# A minibinder for a SprT-like domain-containing protein

The target is a SprT-like domain-containing protein from Pseudomonadota.

Target sequence: MLTIRGGKQYEKRIAQITIDWAISNLSLGDKKFTLRLLIQALEDCYGECLPDKRRWLSDIPYSFVIKINAGMTIRDFVSTLIHEMIHVRQYIEDTWTHDGERECEELEMFLTDKLWQSGLI

Starting binder: MAGRKNPKNGKISAEEIERFRKIALSLVSSPAARRILLAFFERALKNLDVTYAEFLADLDRTYEEAKKQ

All structures and binding effects described here are computed, not measured.

## Helix 1 and the surface around target Y10 and W116

The first mutant, E15D with S30T, is predicted to stabilize the complex greatly. It becomes the template, the best design so far, on which further changes are made. The contacts do not explain the gain. Binder E15 hydrogen-bonds to and rests against target W116, whereas the shorter aspartate only grazes it, and loop position 30 has no lasting contact either way. Elsewhere, binder K8 picks up target M72, while binder K5 and L56 let go of target Y46 and G71, respectively.

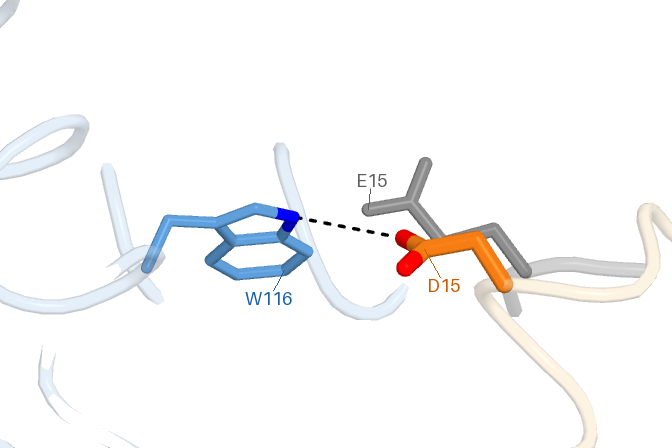
E15D beside target W116, with the old side chain in gray, the new one in orange and target residues in blue. In every panel, a dashed line is a polar contact in that particular model; a bond that most other predictions lack is treated as absent in the text.

In the prediction, E16R with L56R performs far worse than the template, and no convincing complex forms. Binder E16 had brushed target T73 and I74, and L56, in helix 3, had brushed target Y10. Two long cations may be hard to accommodate beside these largely nonpolar groups.

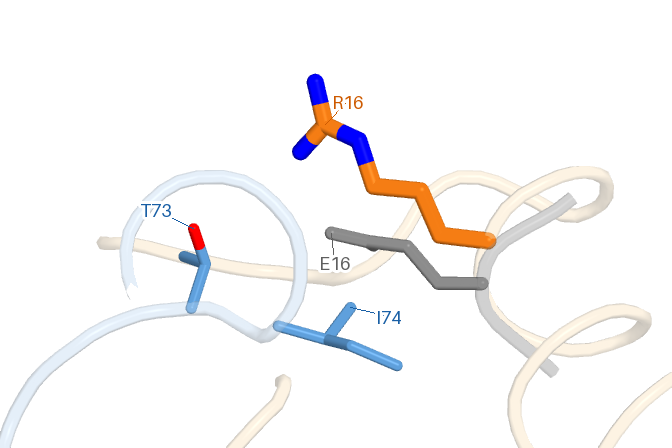
E16R near target T73 and I74, laid onto the template's pose.

F20Y with L27D is detrimental to predicted binding. Binder Y20 keeps the phenylalanine's packing against target Y10 and I74, but D27 hardly reaches target Q9, Y10 and R13, which the leucine covered. That lost nonpolar cover is the likelier cost, and added contacts from the binder's N-terminal loop to target Y46 and E108 do not make up for it.

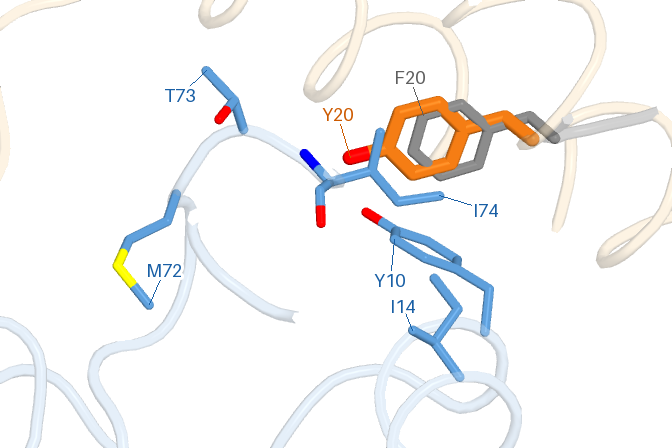
F20Y among target Y10, I14 and I74.

The model suggests that R19E with L27F leaves affinity far lower, with no reliable docking. Binder R19 lay against target W116 and I121 and hydrogen-bonded to their backbones. Glutamate cannot donate such bonds, and phenylalanine may be too bulky for the leucine's place, so either change could be responsible.

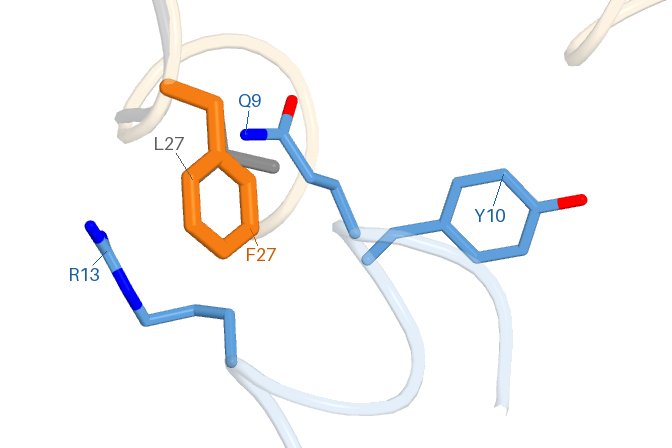
L27F beside target Q9, Y10 and R13, laid onto the template's pose.

Versus the template, F20I with I23Y is expected to bind much worse, and its placement becomes uncertain. Binder F20 and I23 sit a helical turn apart and share target Y10, with F20 also reaching I74, and I23 reaching R13 and I14. Shrinking one and enlarging the other probably spoils a close hydrophobic fit.

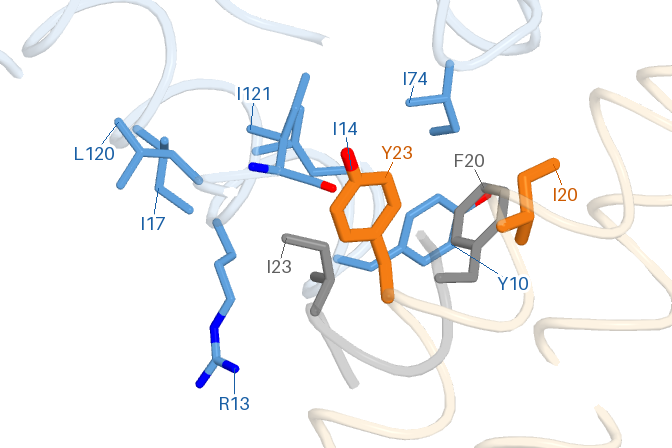
I23Y and F20I facing target Y10, R13, I14 and I74.

I23T with L59M strongly destabilizes the modelled complex, leaving no dependable arrangement. Both original residues pressed on target Y10, one from helix 1 and one from helix 3. Threonine keeps isoleucine's branching but brings a hydroxyl into a greasy contact, while methionine is more flexible than leucine.

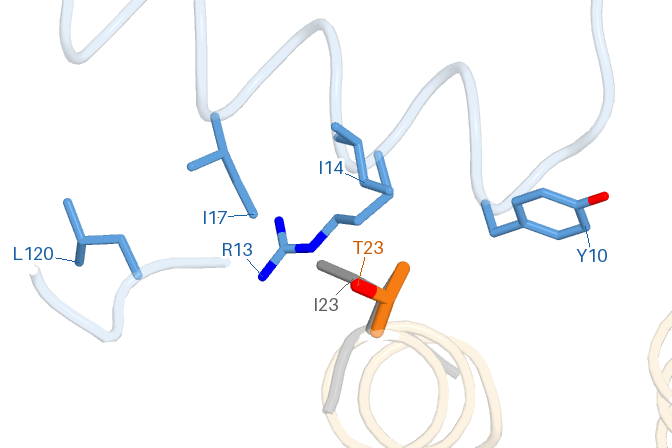
I23T near target Y10, R13 and I14.

Paired instead with Y52N, I23T again performs far worse than the template in the prediction, without a credible binding mode. Binder Y52, in helix 3, lay on target T73 and hydrogen-bonded to the I74 backbone, a reach asparagine probably lacks. Suspicion grows around I23T, although it is never tested alone.

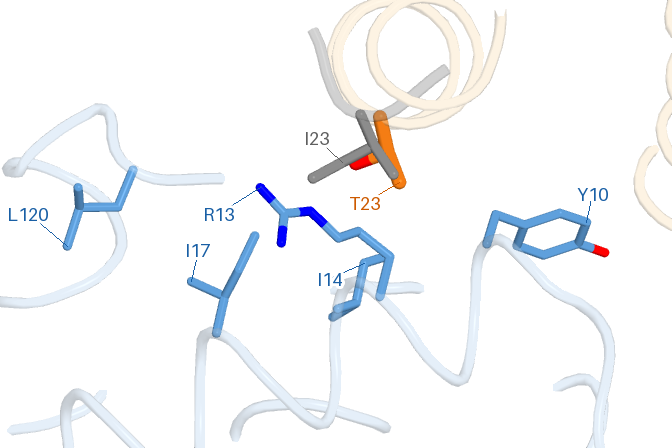
I23T, from the mutant that also carries Y52N, with target Y10, R13 and I14.

For predicted binding, E16A with R19W is highly detrimental, and the model cannot place the binder with any certainty. Alanine gives up only a light touch on target T73 and I74. Tryptophan offers bulk but is unlikely to reproduce arginine's hydrogen bonds to the target W116 and I121 backbone, which looks the greater loss.

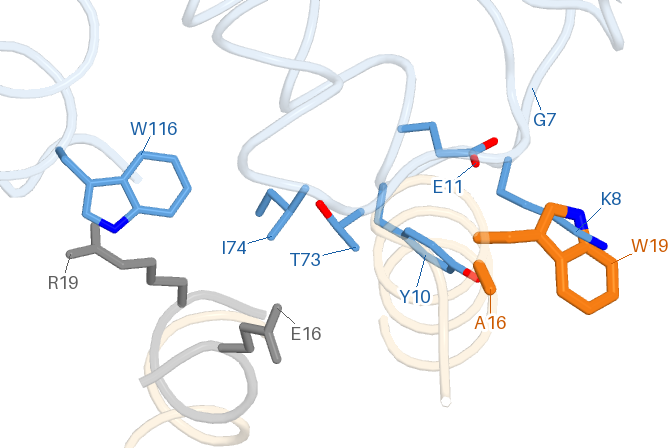
R19W and E16A with target T73, I74 and W116, laid onto the template's pose.

The model puts affinity far lower for K22A with S26D, again finding no trustworthy complex. Binder K22 hydrogen-bonded to the target G119 backbone and leaned on I121, neither of which alanine is likely to manage. Binder S26 hydrogen-bonded to target R13. Aspartate might seem a natural partner for that arginine, but it does not rescue this pair.

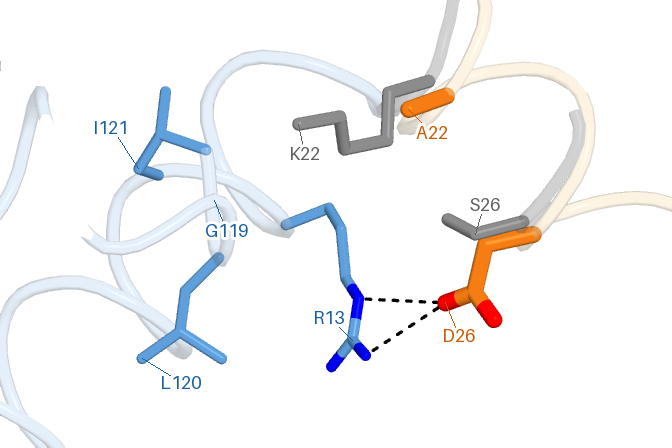
K22A and S26D beside target R13, G119 and I121.

## The N-terminal loop and the surface around target T73

P7M with the reversion D15E is predicted to bind much worse than the template. Glutamate recovers its hydrogen bond to target W116, and binder K5 its backbone bond to target Y46. However, M7 loses the proline's contact with target T73, and binder K8 leaves target M72. Proline's rigidity may help position this loop, and the restored hydrogen bonds are evidently not enough.

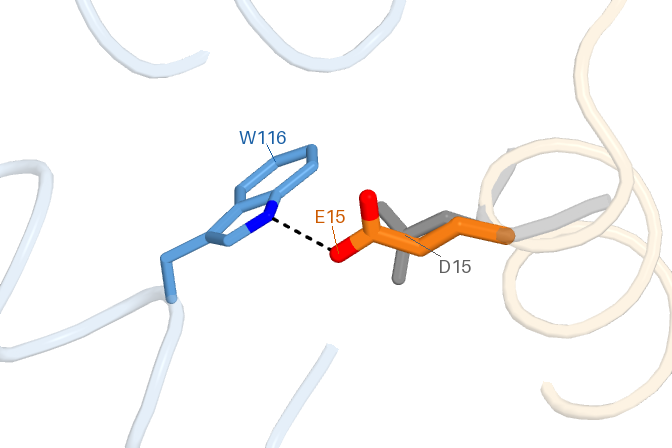
D15E beside target W116.

Y52F with A57E sharply destabilizes the computed complex, and no clear binding mode remains. Phenylalanine lacks the hydroxyl that can bond to the target I74 backbone, though it keeps the ring that lay on T73. Binder A57 had no lasting target contact, so any harm from glutamate there may be indirect.

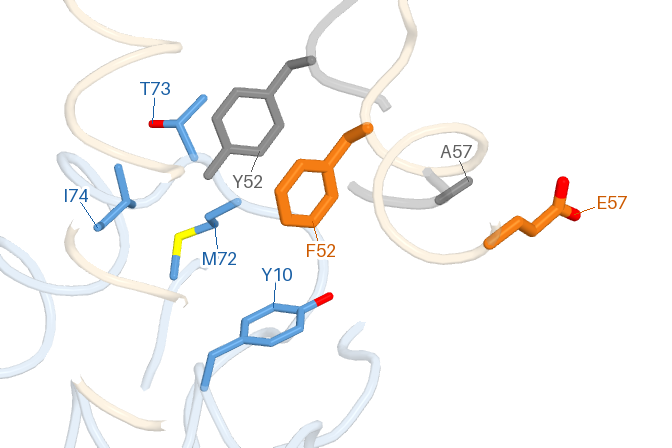
Y52F and A57E with target M72, T73 and I74, laid onto the template's pose.

K8N with Y52F performs better than the template in the prediction, and both changes are carried forward. Binder N8 gives up the lysine's contacts with target A70, G71 and M72, and the binder shifts. F52 loses the hydrogen bond to target I74 but now covers M72 as well as T73. Binder E16 settles against T73 and bonds to the I74 backbone, and binder N6 gains a backbone bond to target Y46. The tyrosine hydroxyl is thus dispensable here, and the previous mutant presumably suffered from A57E or from keeping the binder's K8.

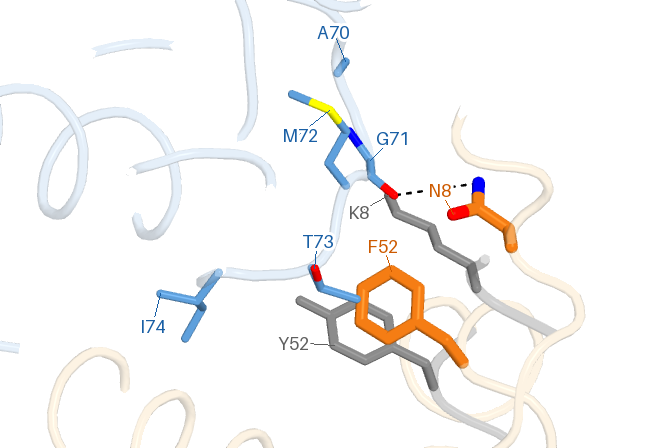
Y52F and K8N along target A70 to I74.

K5E with D15S is very detrimental to predicted binding, leaving the docking unresolved. Binder K5 lay against target D44 and made a backbone bond to Y46, so glutamate would put like charges together. In this template binder D15 both touches and hydrogen-bonds to target W116, which serine may be too short to do.

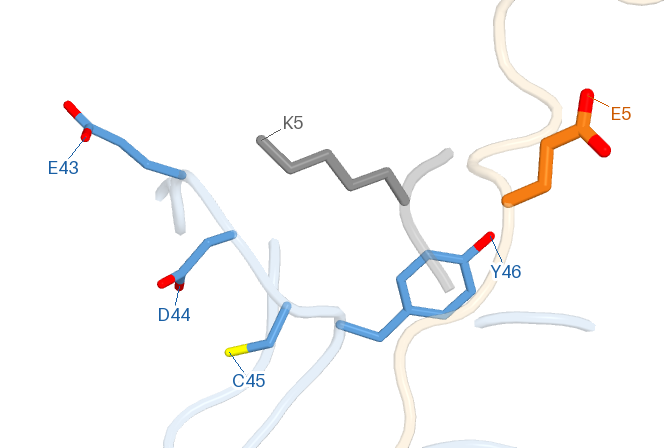
K5E near target E43, D44 and Y46, laid onto the template's pose.

The model suggests a large drop in affinity for R4S with K22D, which has no well-supported position on the target. Binder R4 rested on target Y46 and hydrogen-bonded to T80, while K22 bonded to the target G119 and I121 backbone. Serine lacks the reach, and aspartate would probably be repelled by the backbone oxygens that suit lysine.

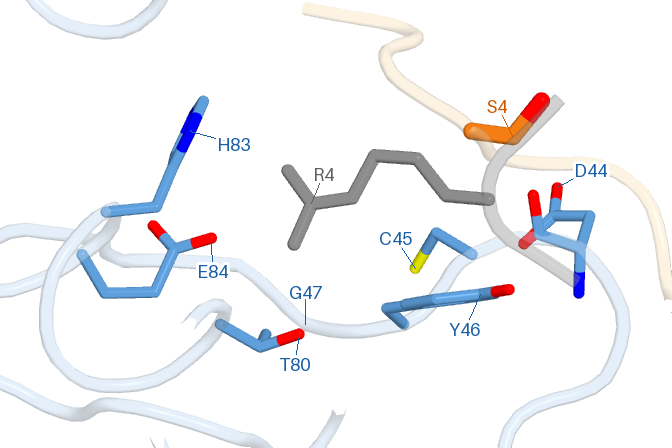
R4S near target Y46 and T80, laid onto the template's pose.

## Helix 3 and the neighbouring contacts

Versus the template, L27K with Y63D is expected to bind far worse, and no plausible complex emerges. Binder L27 covered target Q9, Y10 and R13, and Y63 also lay against Q9. Both changes replace packing surface with charge, and the lysine would sit close to the positive R13.

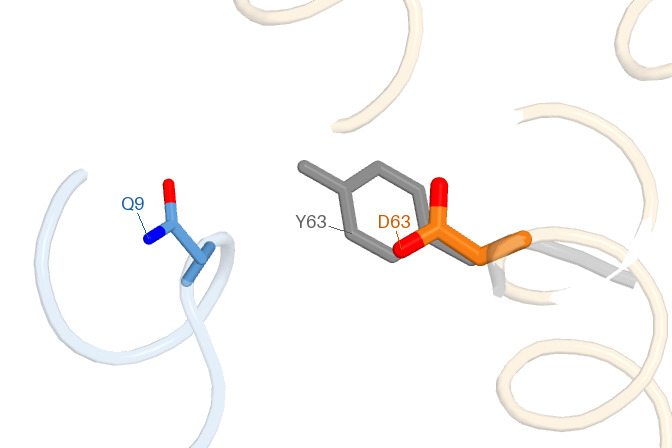
Y63D beside target Q9, laid onto the template's pose.

R4K with L56F stabilizes the predicted complex, and this mutant becomes the template. Binder K4 loses the arginine's hydrogen bond to target T80 and only skims Y46. In helix 3, however, F56 keeps the leucine's contacts with target Y10 and G71 and extends to target K8 and E11, while binder Y63 now reaches Y10 too. The broader aromatic packing is the more likely source of the gain.

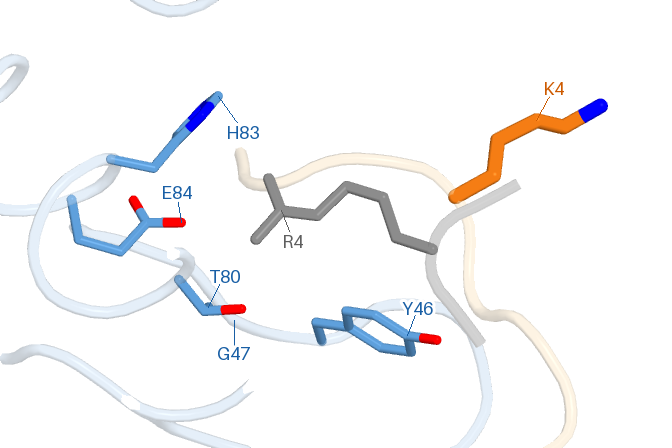
R4K near target Y46 and T80.

In the prediction, K5Y with G10R performs much worse than the template. Binder Y5 leaves target D44 for Y46, M72 and D76 and bonds to the T73 backbone, while R10 just brushes T73, where glycine had no lasting contact. The binder shifts, and its E16 loses its hold on target T73 and I74. The new loop contacts seem to come at the expense of the seating of helix 1.

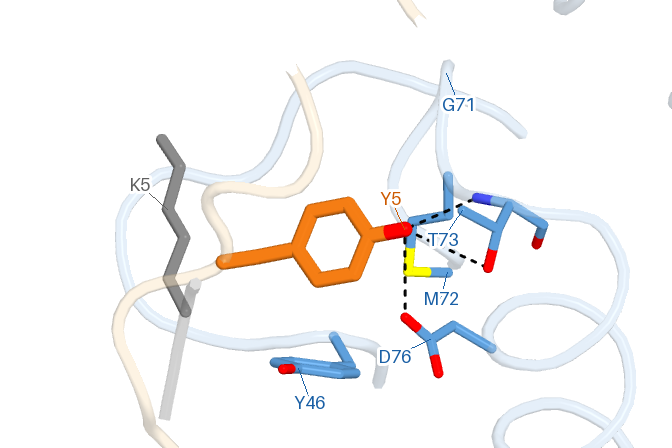
K5Y with target Y46, M72, T73 and D76, the old binder laid onto the new pose.

E16K with F52E is severely detrimental to modelled binding, and the binder finds no convincing seat. Binder E16 lay on target T73 and I74 and hydrogen-bonded to the I74 and R75 backbone, presumably accepting from amide groups as lysine cannot. Glutamate at 52 also puts a charge where a ring covered target G71, M72 and T73.

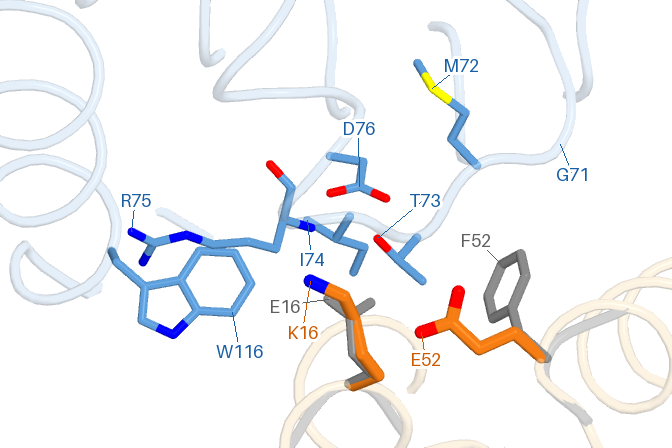
E16K and F52E along target G71 to R75, laid onto the template's pose.

The model suggests that K5Y with the reversion F56L leaves affinity lower. This time binder Y5 lies along target E43, D44 and C45. Leucine retreats to target Y10 and G71, binder D60 loses its salt bridge to target K8, and binder Y63 comes off Y10. This supports a role for the ring at 56, though K5Y may share the blame.

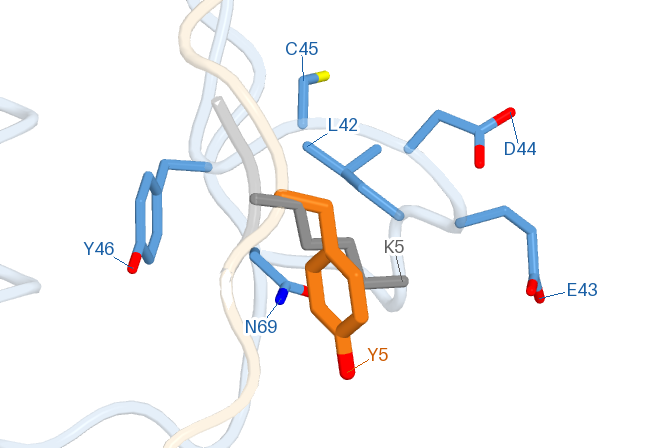
K5Y beside target E43, D44 and C45.

## What the target asks of a binder

The best design is the R4K and L56F mutant, which also carries K8N, E15D, S30T and Y52F. It is predicted to bind far better than the starting design, with a well-defined interface.

Final binder: MAGKKNPNNGKISADEIERFRKIALSLVSTPAARRILLAFFERALKNLDVTFAEFFADLDRTYEEAKKQ

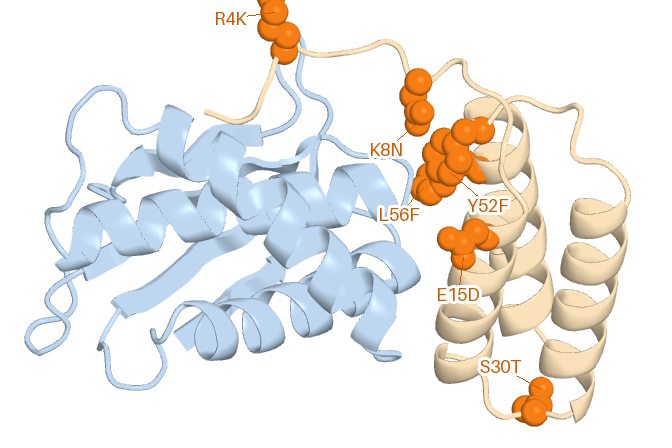
The final complex, with the target in pale blue, the binder in pale orange and side chains that differ from the start as orange spheres.

The predictions favor a hydrophobic cradle around target Y10, built from binder F20, I23 and L27 in helix 1 and F56, L59 and Y63 in helix 3, with F52 covering target G71 to T73. Around it they favor polar side chains matched to the target's backbone: an acceptor like E16 for I74 and R75, and long cationic donors like R19 and K22 for W116, G119 and I121. At the rim, binder D15 bonds to target W116, S26 to target R13 and D60 to target K8, while binder K5 lies against the acidic D44.

Because every mutant carries two changes, the warnings for individual positions are inferences. The predictions argue against charges at 27, 52, 56 or 63, a smaller polar or much larger residue at 23, and removing or reversing the charges at 16, 19 and 22. They also disfavor extra loop contacts that unseat helix 1, whereas a peripheral hydrogen bond can be given up when the central packing improves.